Mutating a nanobody against a PilZ domain protein

The target, a PilZ domain-containing protein from a Candidatus Fermentithermobacillaceae bacterium: MTRNDDTQRRRDYRSSAAYPVWYRDLRSVEQDGEWIRSVSRDLSGGGVCIQMPDAPPVQRKPGDLLEVQVVVPPTPVFAIAEVVRVFQDDSGAWYAGVMFASIDAGDRDRIVSAVLREGVKNR

The starting binder, a nanobody: QVQLAESGGGLVQPGGSLRLSCSASGGDDYIYAMGWYRQAPGKQRELVASITSGRSGRTNYADSVKGRFTISRDNVEKRVYLEMNNLKPEDTAVYYCNAKTLRGEYWGQGTQVTVSS

A model of the two together, with the target as the first chain:
Amino acid sequence: MTRNDDTQRRRDYRSSAAYPVWYRDLRSVEQDGEWIRSVSRDLSGGGVCIQMPDAPPVQRKPGDLLEVQVVVPPTPVFAIAEVVRVFQDDSGAWYAGVMFASIDAGDRDRIVSAVLREGVKNR
Amino acid sequence: QVQLAESGGGLVQPGGSLRLSCSASGGDDYIYAMGWYRQAPGKQRELVASITSGRSGRTNYADSVKGRFTISRDNVEKRVYLEMNNLKPEDTAVYYCNAKTLRGEYWGQGTQVTVSS
């Protein structure tokens, strides 16, 4: 295992803590849709799994884009995310796992730092 | 910074067809959507068609061009096309390519489309 593998592991570390996440579908260059407020099921530097209260999620499929705001201190992080999968848990709740397709590097670092700090607190 | 180059405009008779092309070059920003706008003299610039960069490639069209125009994308070359069929005099305008990134949007210089008998 190399030091480059350690850097990647930090970016891939996932927190199961619920972070506020706002999202909306990105279907056009002109976008006026309402933001949907929800929470993360997991969050990492590479992506977020979002609970989706606006069923039915059949309108969303892998390869679709979302605009997302992940609420971490000091201000929300804005990103363009691509849907990787849409799934339902045992309770019937719907989720989308999304990867960040575009995110400012400093904002990604803020997410990674927040997630790692939460992991330390839980140990 | 992203630079956009349009081509394919020209003069065509009503009922004719044209294909516009736009290529994006420069910059490292992820382009999450590309589209075509048009502006006729004395009118506001309006969206004609757009396509998103995700693998699903979601498209959107102005009502006035649905069924006549088709936007498509070449993922390898960062290029979009607008196939315009059954052209009408009211399609006469300067057509502009647009690309959107997190850091802002970029515009081409425009290409003239004139539909006249």

The site on the target includes a loop from Leu26 to Glu30, a turn around Gly63 and Asp64, and strands carrying Ile80, Glu82, Ala101 and Ser102. The nanobody meets it with its three binding loops (CDR1, CDR2 and CDR3) and part of its framework. Numbering is sequential along each chain. All structures and binding effects here are computed, not measured, and may be mistaken. Every mutation is in the binder, and each variant is compared with the baseline, the best design so far, beginning with the starting nanobody.

Is Y30I beneficial, detrimental or neutral? It is predicted to be strongly detrimental. The binder's Tyr30, in CDR1, rests against target Ala101 and Ser102, whereas the isoleucine variant has no reliable pose. A shorter, branched side chain probably cannot cover this patch as a flat ring does.

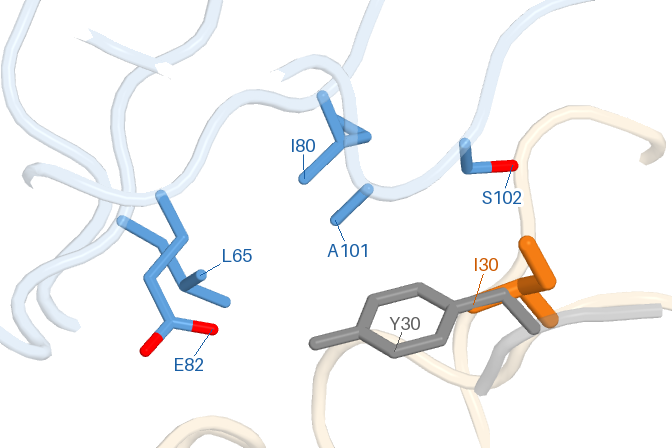
Y30I, laid onto the baseline pose near target Ile80, Ala101 and Ser102, with the old side chain gray, the new one orange and target residues blue. Here and below, any dashes link polar atoms that lie close in one sampled model; the text counts only contacts that most of the models share.

Is the D29S variant worse at binding than the baseline? No, they are predicted to be comparable. Neither aspartate nor serine at this CDR1 position keeps in touch with the target, so the negative charge appears dispensable. The baseline stays.

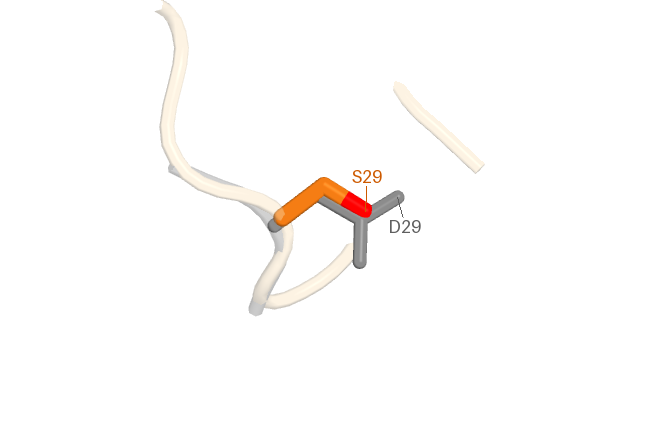
D29S, with no target residue near enough to show.

Do Y32R and G54R together do anything to binding? Yes, they are predicted to weaken it greatly. The binder's Tyr32 in CDR1 lies on target Leu26 and Ile80, and its Gly54 in CDR2 grazes target Gly63, Leu65 and Glu82. With the arginines, no dependable pose emerges. Charge on a greasy patch or bulk in a tight spot could be responsible.

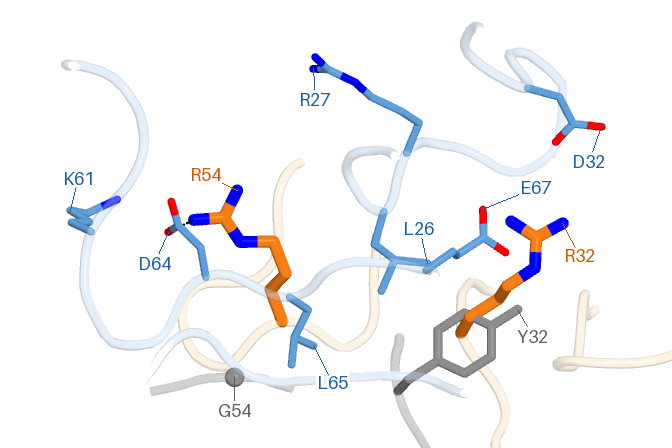
Y32R and G54R among target Leu26, Arg27, Asp64, Leu65 and Glu67.

Imagine a binder that differs from the baseline only by L102S. How would its affinity compare? Predicted affinity is roughly unchanged, and the baseline stays. Leu102 in CDR3 covers target Phe78, Ile80, Ser102 and Ile103, while serine only brushes Ile80 and Ser102. The binder's Tyr30 picks up target Ile80, which may help offset the loss.

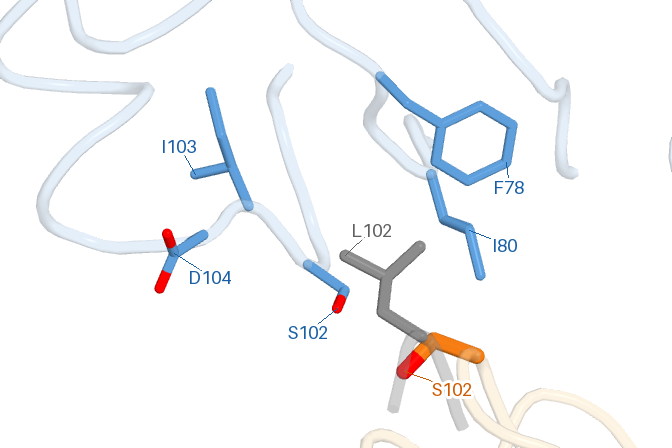
L102S beside target Phe78, Ile80, Ser102 and Ile103.

Would a variant with G54D and R55Y bind more weakly or more strongly? Much more weakly, the prediction says. Arg55 in CDR2 forms a salt bridge with target Glu82 and a backbone hydrogen bond with target Gly63. The variant cannot be placed with confidence. It removes a positive charge and adds a negative one near that glutamate, and either could hurt.

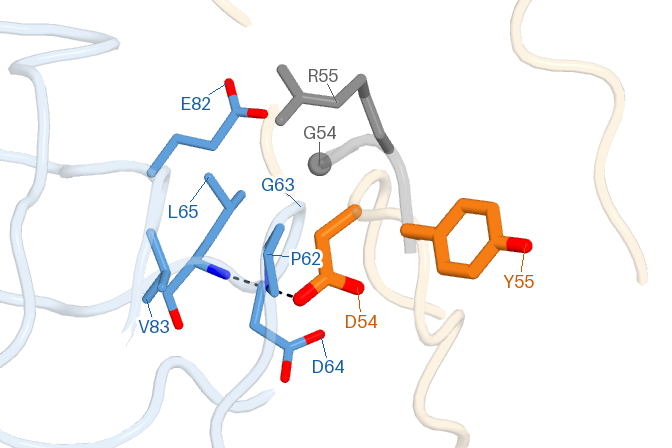
G54D and R55Y near target Gly63, Asp64, Leu65 and Glu82.

Which label fits R58K: beneficial, detrimental or neutral? Detrimental, by prediction. Arg58 in CDR2 forms a salt bridge with target Asp64 and lies against target Arg27 despite their like charges. Lysine keeps the bridge but loses Arg27, as does the binder's Thr52. Arginine's broad, flat tip seems to offer packing that charge alone cannot replace.

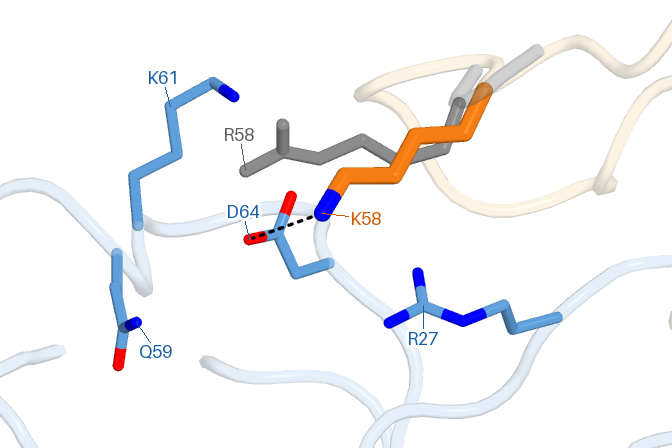
R58K with target Arg27, Lys61 and Asp64.

Does a variant with S50D and R55Y bind worse than the baseline? Yes, it is predicted to be far worse. The binder's Ser50 in CDR2 touches target Val29, an unwelcoming neighbor for a charge, and tyrosine cannot reproduce Arg55's salt bridge to target Glu82. No reliable pose remains, and the two effects cannot be separated.

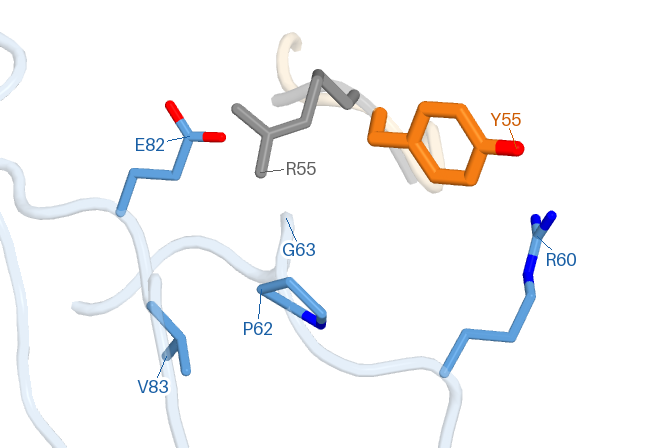
R55Y near target Pro62, Gly63 and Glu82.

Does pairing S50R with S56H affect binding at all? Yes, it weakens predicted binding sharply. Ser56 in CDR2 nestles against target Gly63 and Asp64, hydrogen bonding to both, while the binder's Ser50 meets target Val29. The variant finds no convincing pose. Both mutations put large side chains where small ones fit, so crowding at either position is plausible.

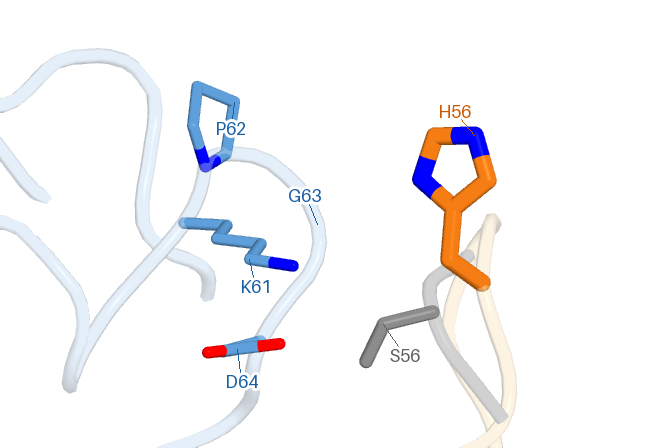
S56H beside target Lys61, Pro62, Gly63 and Asp64.

Suppose the only change is T52I. How does affinity compare? It is predicted to be lower. Thr52 in CDR2 sits against target Leu26 and Arg27. Isoleucine keeps Arg27 and trades Leu26 for Ser28 and Leu65, while the binder's Leu47, Ser50 and Arg58 lose their respective contacts with target Glu30, Val29 and Arg27. The extra bulk may nudge this loop out of its fit.

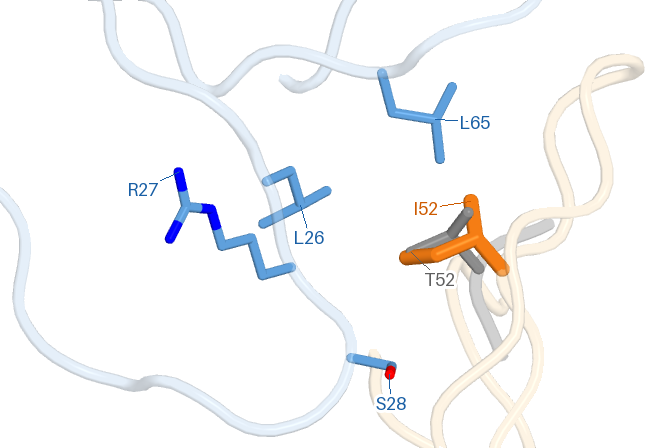
T52I among target Leu26, Arg27, Ser28 and Leu65.

Would the S56L variant bind more weakly or more strongly? More weakly, according to the prediction. Leucine gives up serine's hydrogen bonds to target Gly63 and Asp64 and only skims Asp64. The salt bridge from the binder's Arg55 to target Glu82 also disappears. A small polar residue here apparently helps seat its neighbor too.

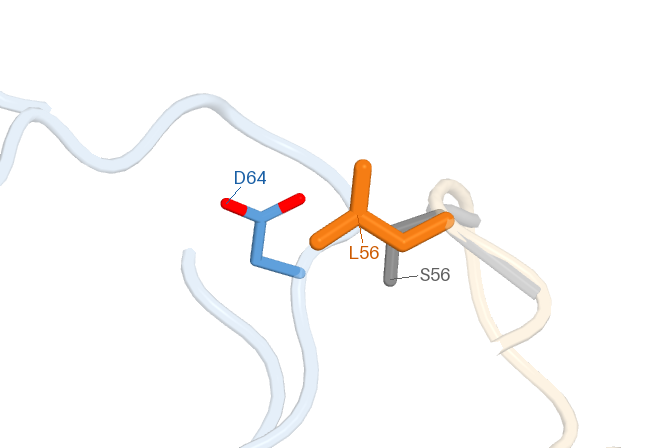
S56L near target Asp64, with the old binder laid onto the new pose.

Is the combination of T52N and G54K beneficial, detrimental or neutral? It is predicted to be highly detrimental. Asparagine changes the shape that meets target Leu26 and Arg27, and lysine adds a long chain where glycine grazes target Gly63, Leu65 and Glu82. No trustworthy pose results, so the possible attraction of lysine to Glu82 seems not to rescue the pair.

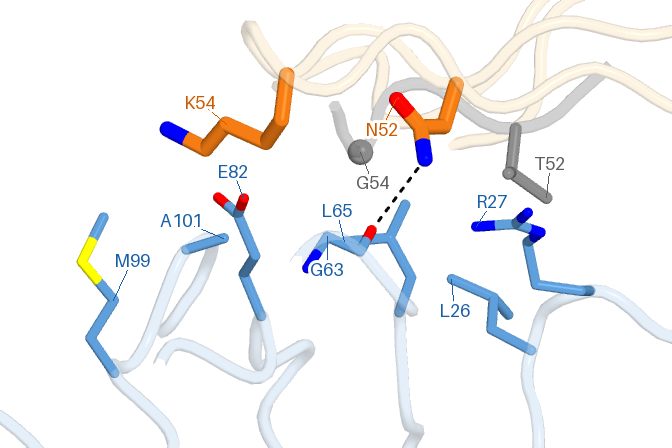
T52N and G54K near target Leu26, Arg27, Gly63, Leu65 and Glu82.

Is the G54E variant a worse binder than the baseline? Yes, far worse in the prediction. This mutation alone leaves no credible pose, although glycine hardly touches the target. Repulsion from target Glu82 may contribute, but variants with a positive charge here also fare badly. Lack of room, or a backbone shape that needs glycine, would fit them all.

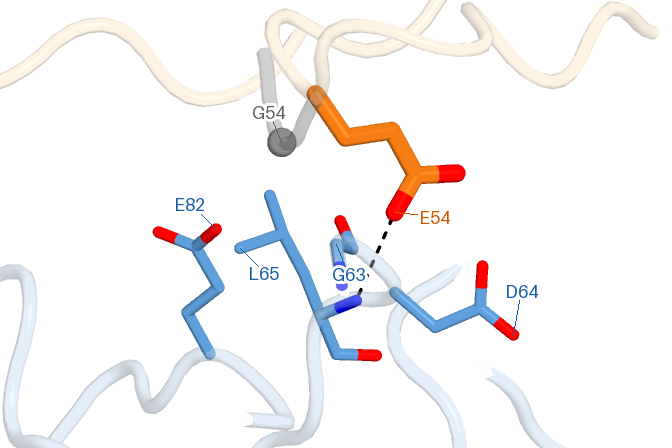
G54E beside target Gly63, Asp64, Leu65 and Glu82.

Do Y32K and R55K make any difference to binding? Yes, they are predicted to weaken it severely. One lysine replaces the ring lying on target Leu26 and Ile80, and the other keeps the charge facing target Glu82 but changes its reach and shape. The variant has no dependable pose, and neither mutation can be singled out.

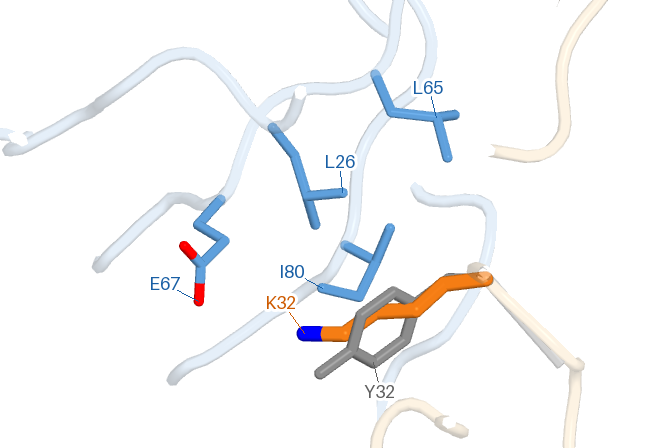
Y32K near target Leu26, Leu65, Glu67 and Ile80, with the variant laid onto the baseline pose.

Picture the baseline with D29S and T101I. How would its affinity compare? Predicted affinity is higher, and this variant becomes the baseline. Neither position 29 nor position 101 in CDR3 holds a steady target contact before or after. Elsewhere, the binder's Tyr30 gains target Ile80, and its Leu102 leaves target Phe78 and Ser102. Since D29S alone is neutral, T101I probably matters, perhaps together with the serine, but the contacts do not explain the gain.

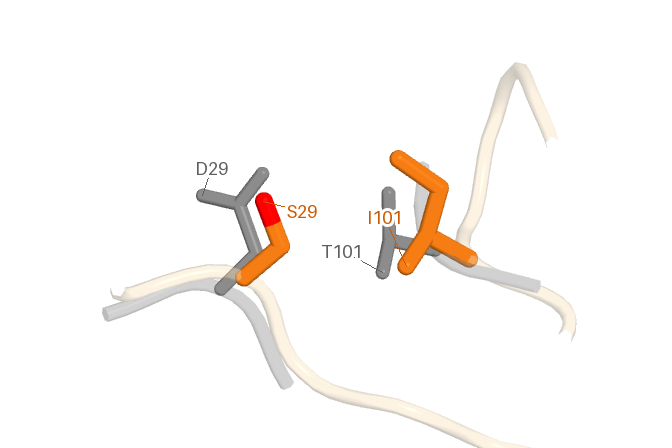
D29S and T101I, with no target residue within drawing range.

Would adding R58L and L102N make binding weaker or stronger? Much weaker is the prediction. In the new baseline, the binder's Arg58 pairs with target Asp64 and hydrogen bonds to the backbone of target Gln59, while its Leu102 rests on target Ala79 and Ile80. The variant cannot be placed reliably. Losing arginine's polar contacts is a plausible cause, though the asparagine may also contribute.

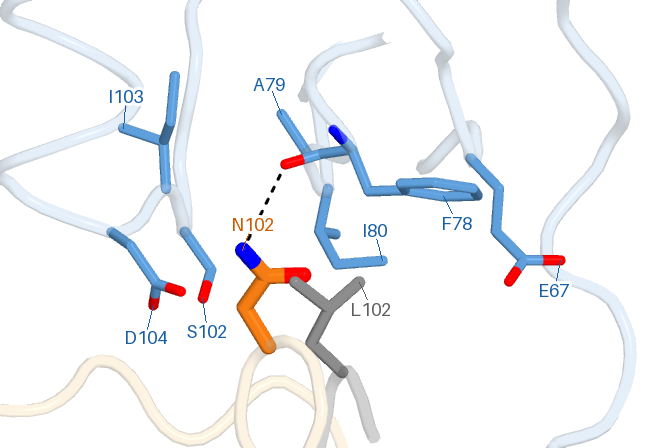
L102N near target Phe78, Ala79, Ile80 and Ser102.

How would you label M34R with R55H: beneficial, detrimental or neutral? The pair is predicted to be detrimental. Met34 in CDR1 only brushes target Val29, and arginine there makes no steady contact. The binder's His55 keeps the backbone hydrogen bonds to target Gly63 and Glu82 but loses the salt bridge. New salt bridges from the binder's Arg103 to target Asp104 and Asp107 apparently do not compensate for the two mutations.

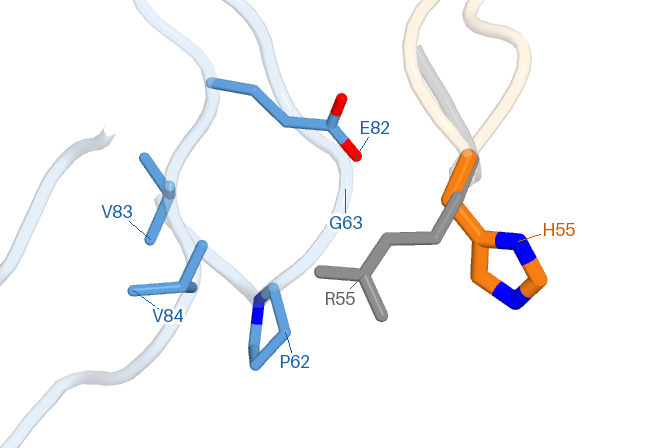
R55H beside target Pro62, Gly63, Glu82 and Val83.

Is the N98M variant worse at binding than the baseline? No, it is predicted to be better, and it becomes the baseline. Asn98 in CDR3 scarcely reaches target Val29, whereas methionine packs against it. A longer, flexible, nonpolar side chain likely suits the valine better than an amide does. The binder's framework Asn60 also gains a hydrogen bond to the backbone of target Arg27.

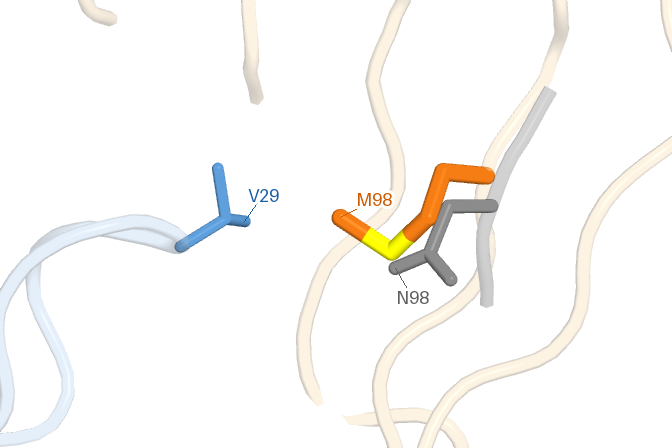
N98M with target Val29.

Do Y30F and S56I together change binding at all? Yes, they weaken it in the prediction. The binder's Phe30 keeps target Ile80 and Ser102 but loses Ala101. Its Ile56 trades serine's hydrogen bonds with target Gly63 and Asp64 for packing on Pro62 and Gly63 and a backbone hydrogen bond to Glu82. The pose shifts, taking the binder's Tyr32 off target Ile80 and its Tyr37 off target Val29 and Glu30. The result echoes S56L, but Y30F may share the cost.

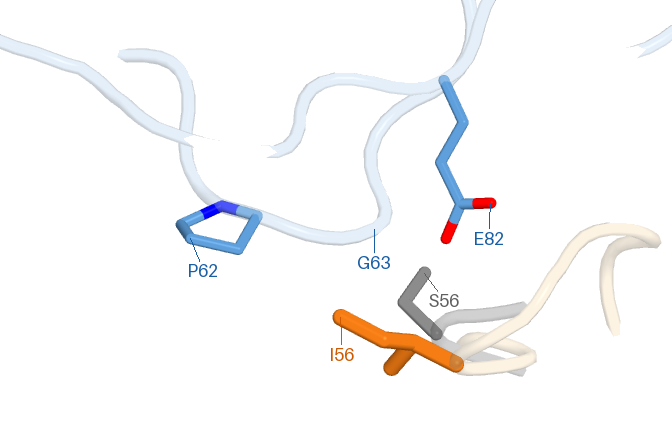
S56I near target Pro62, Gly63 and Glu82, with the old binder laid onto the new pose.

Imagine the baseline carrying G54N and R103K. How would its affinity compare? Predicted affinity is far lower. The binder's Asn54 packs against target Gly63 and Leu65 and hydrogen bonds to the Gly63 backbone, but the binder's Arg55 and Ser56 lose their own backbone bonds to that glycine. In CDR3, lysine drops Arg103's salt bridge to target Glu67 and only grazes target Asp107. Either disruption could outweigh the new contacts.

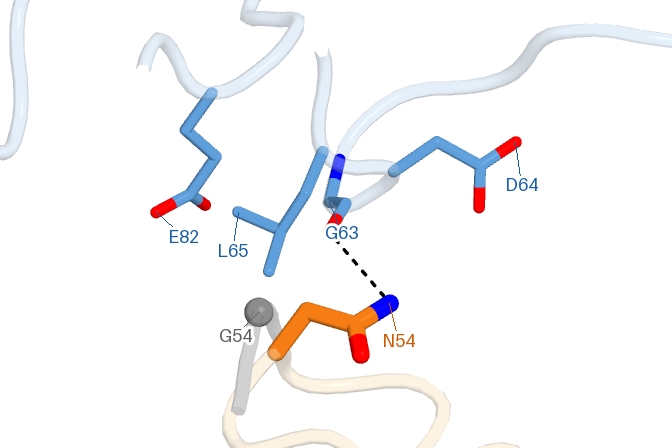
G54N among target Gly63, Asp64, Leu65 and Glu82.

The best design overall carries D29S, N98M and T101I. It is predicted to bind far better than the starting nanobody, with a confidently modelled interface.

Its sequence: QVQLAESGGGLVQPGGSLRLSCSASGGDSYIYAMGWYRQAPGKQRELVASITSGRSGRTNYADSVKGRFTISRDNVEKRVYLEMNNLKPEDTAVYYCMAKILRGEYWGQGTQVTVSS

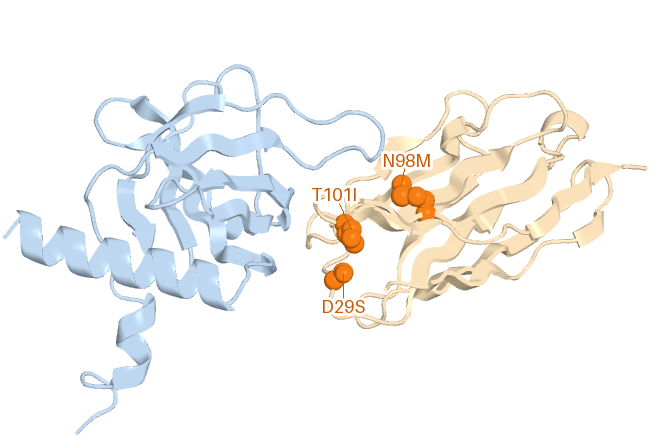
The whole final complex, with the target pale blue, the binder pale orange and side chains that differ from the start as orange spheres.

Against this target, the predictions favor a closely fitted CDR2. That means glycine at binder position 54, Arg55 facing target Glu82, a small hydrogen-bonding Ser56 at target Gly63 and Asp64, and Arg58 spanning target Asp64 and Arg27. Compact Thr52 is preferred to isoleucine.

Around this polar center, they favor aromatic and nonpolar packing. The binder's Tyr30 and Tyr32 cover the patch formed by target Leu26, Ile80, Ala101 and Ser102, and its Tyr37, Leu47, Ser50 and Met98 surround target Val29. In CDR3, Arg103 pairs with target Glu67, and isoleucine at 101 appears helpful without steady contact. Binder positions 29 and 102 each tolerate serine.

The predictions argue against losing the ring at binder position 30, adding a side chain at 54, putting greasy bulk at 52 or 56, and swapping Arg58 for lysine. Charges at 32 or 50 and replacements for Arg55 or Arg103 also look risky, though that evidence comes only from paired mutations.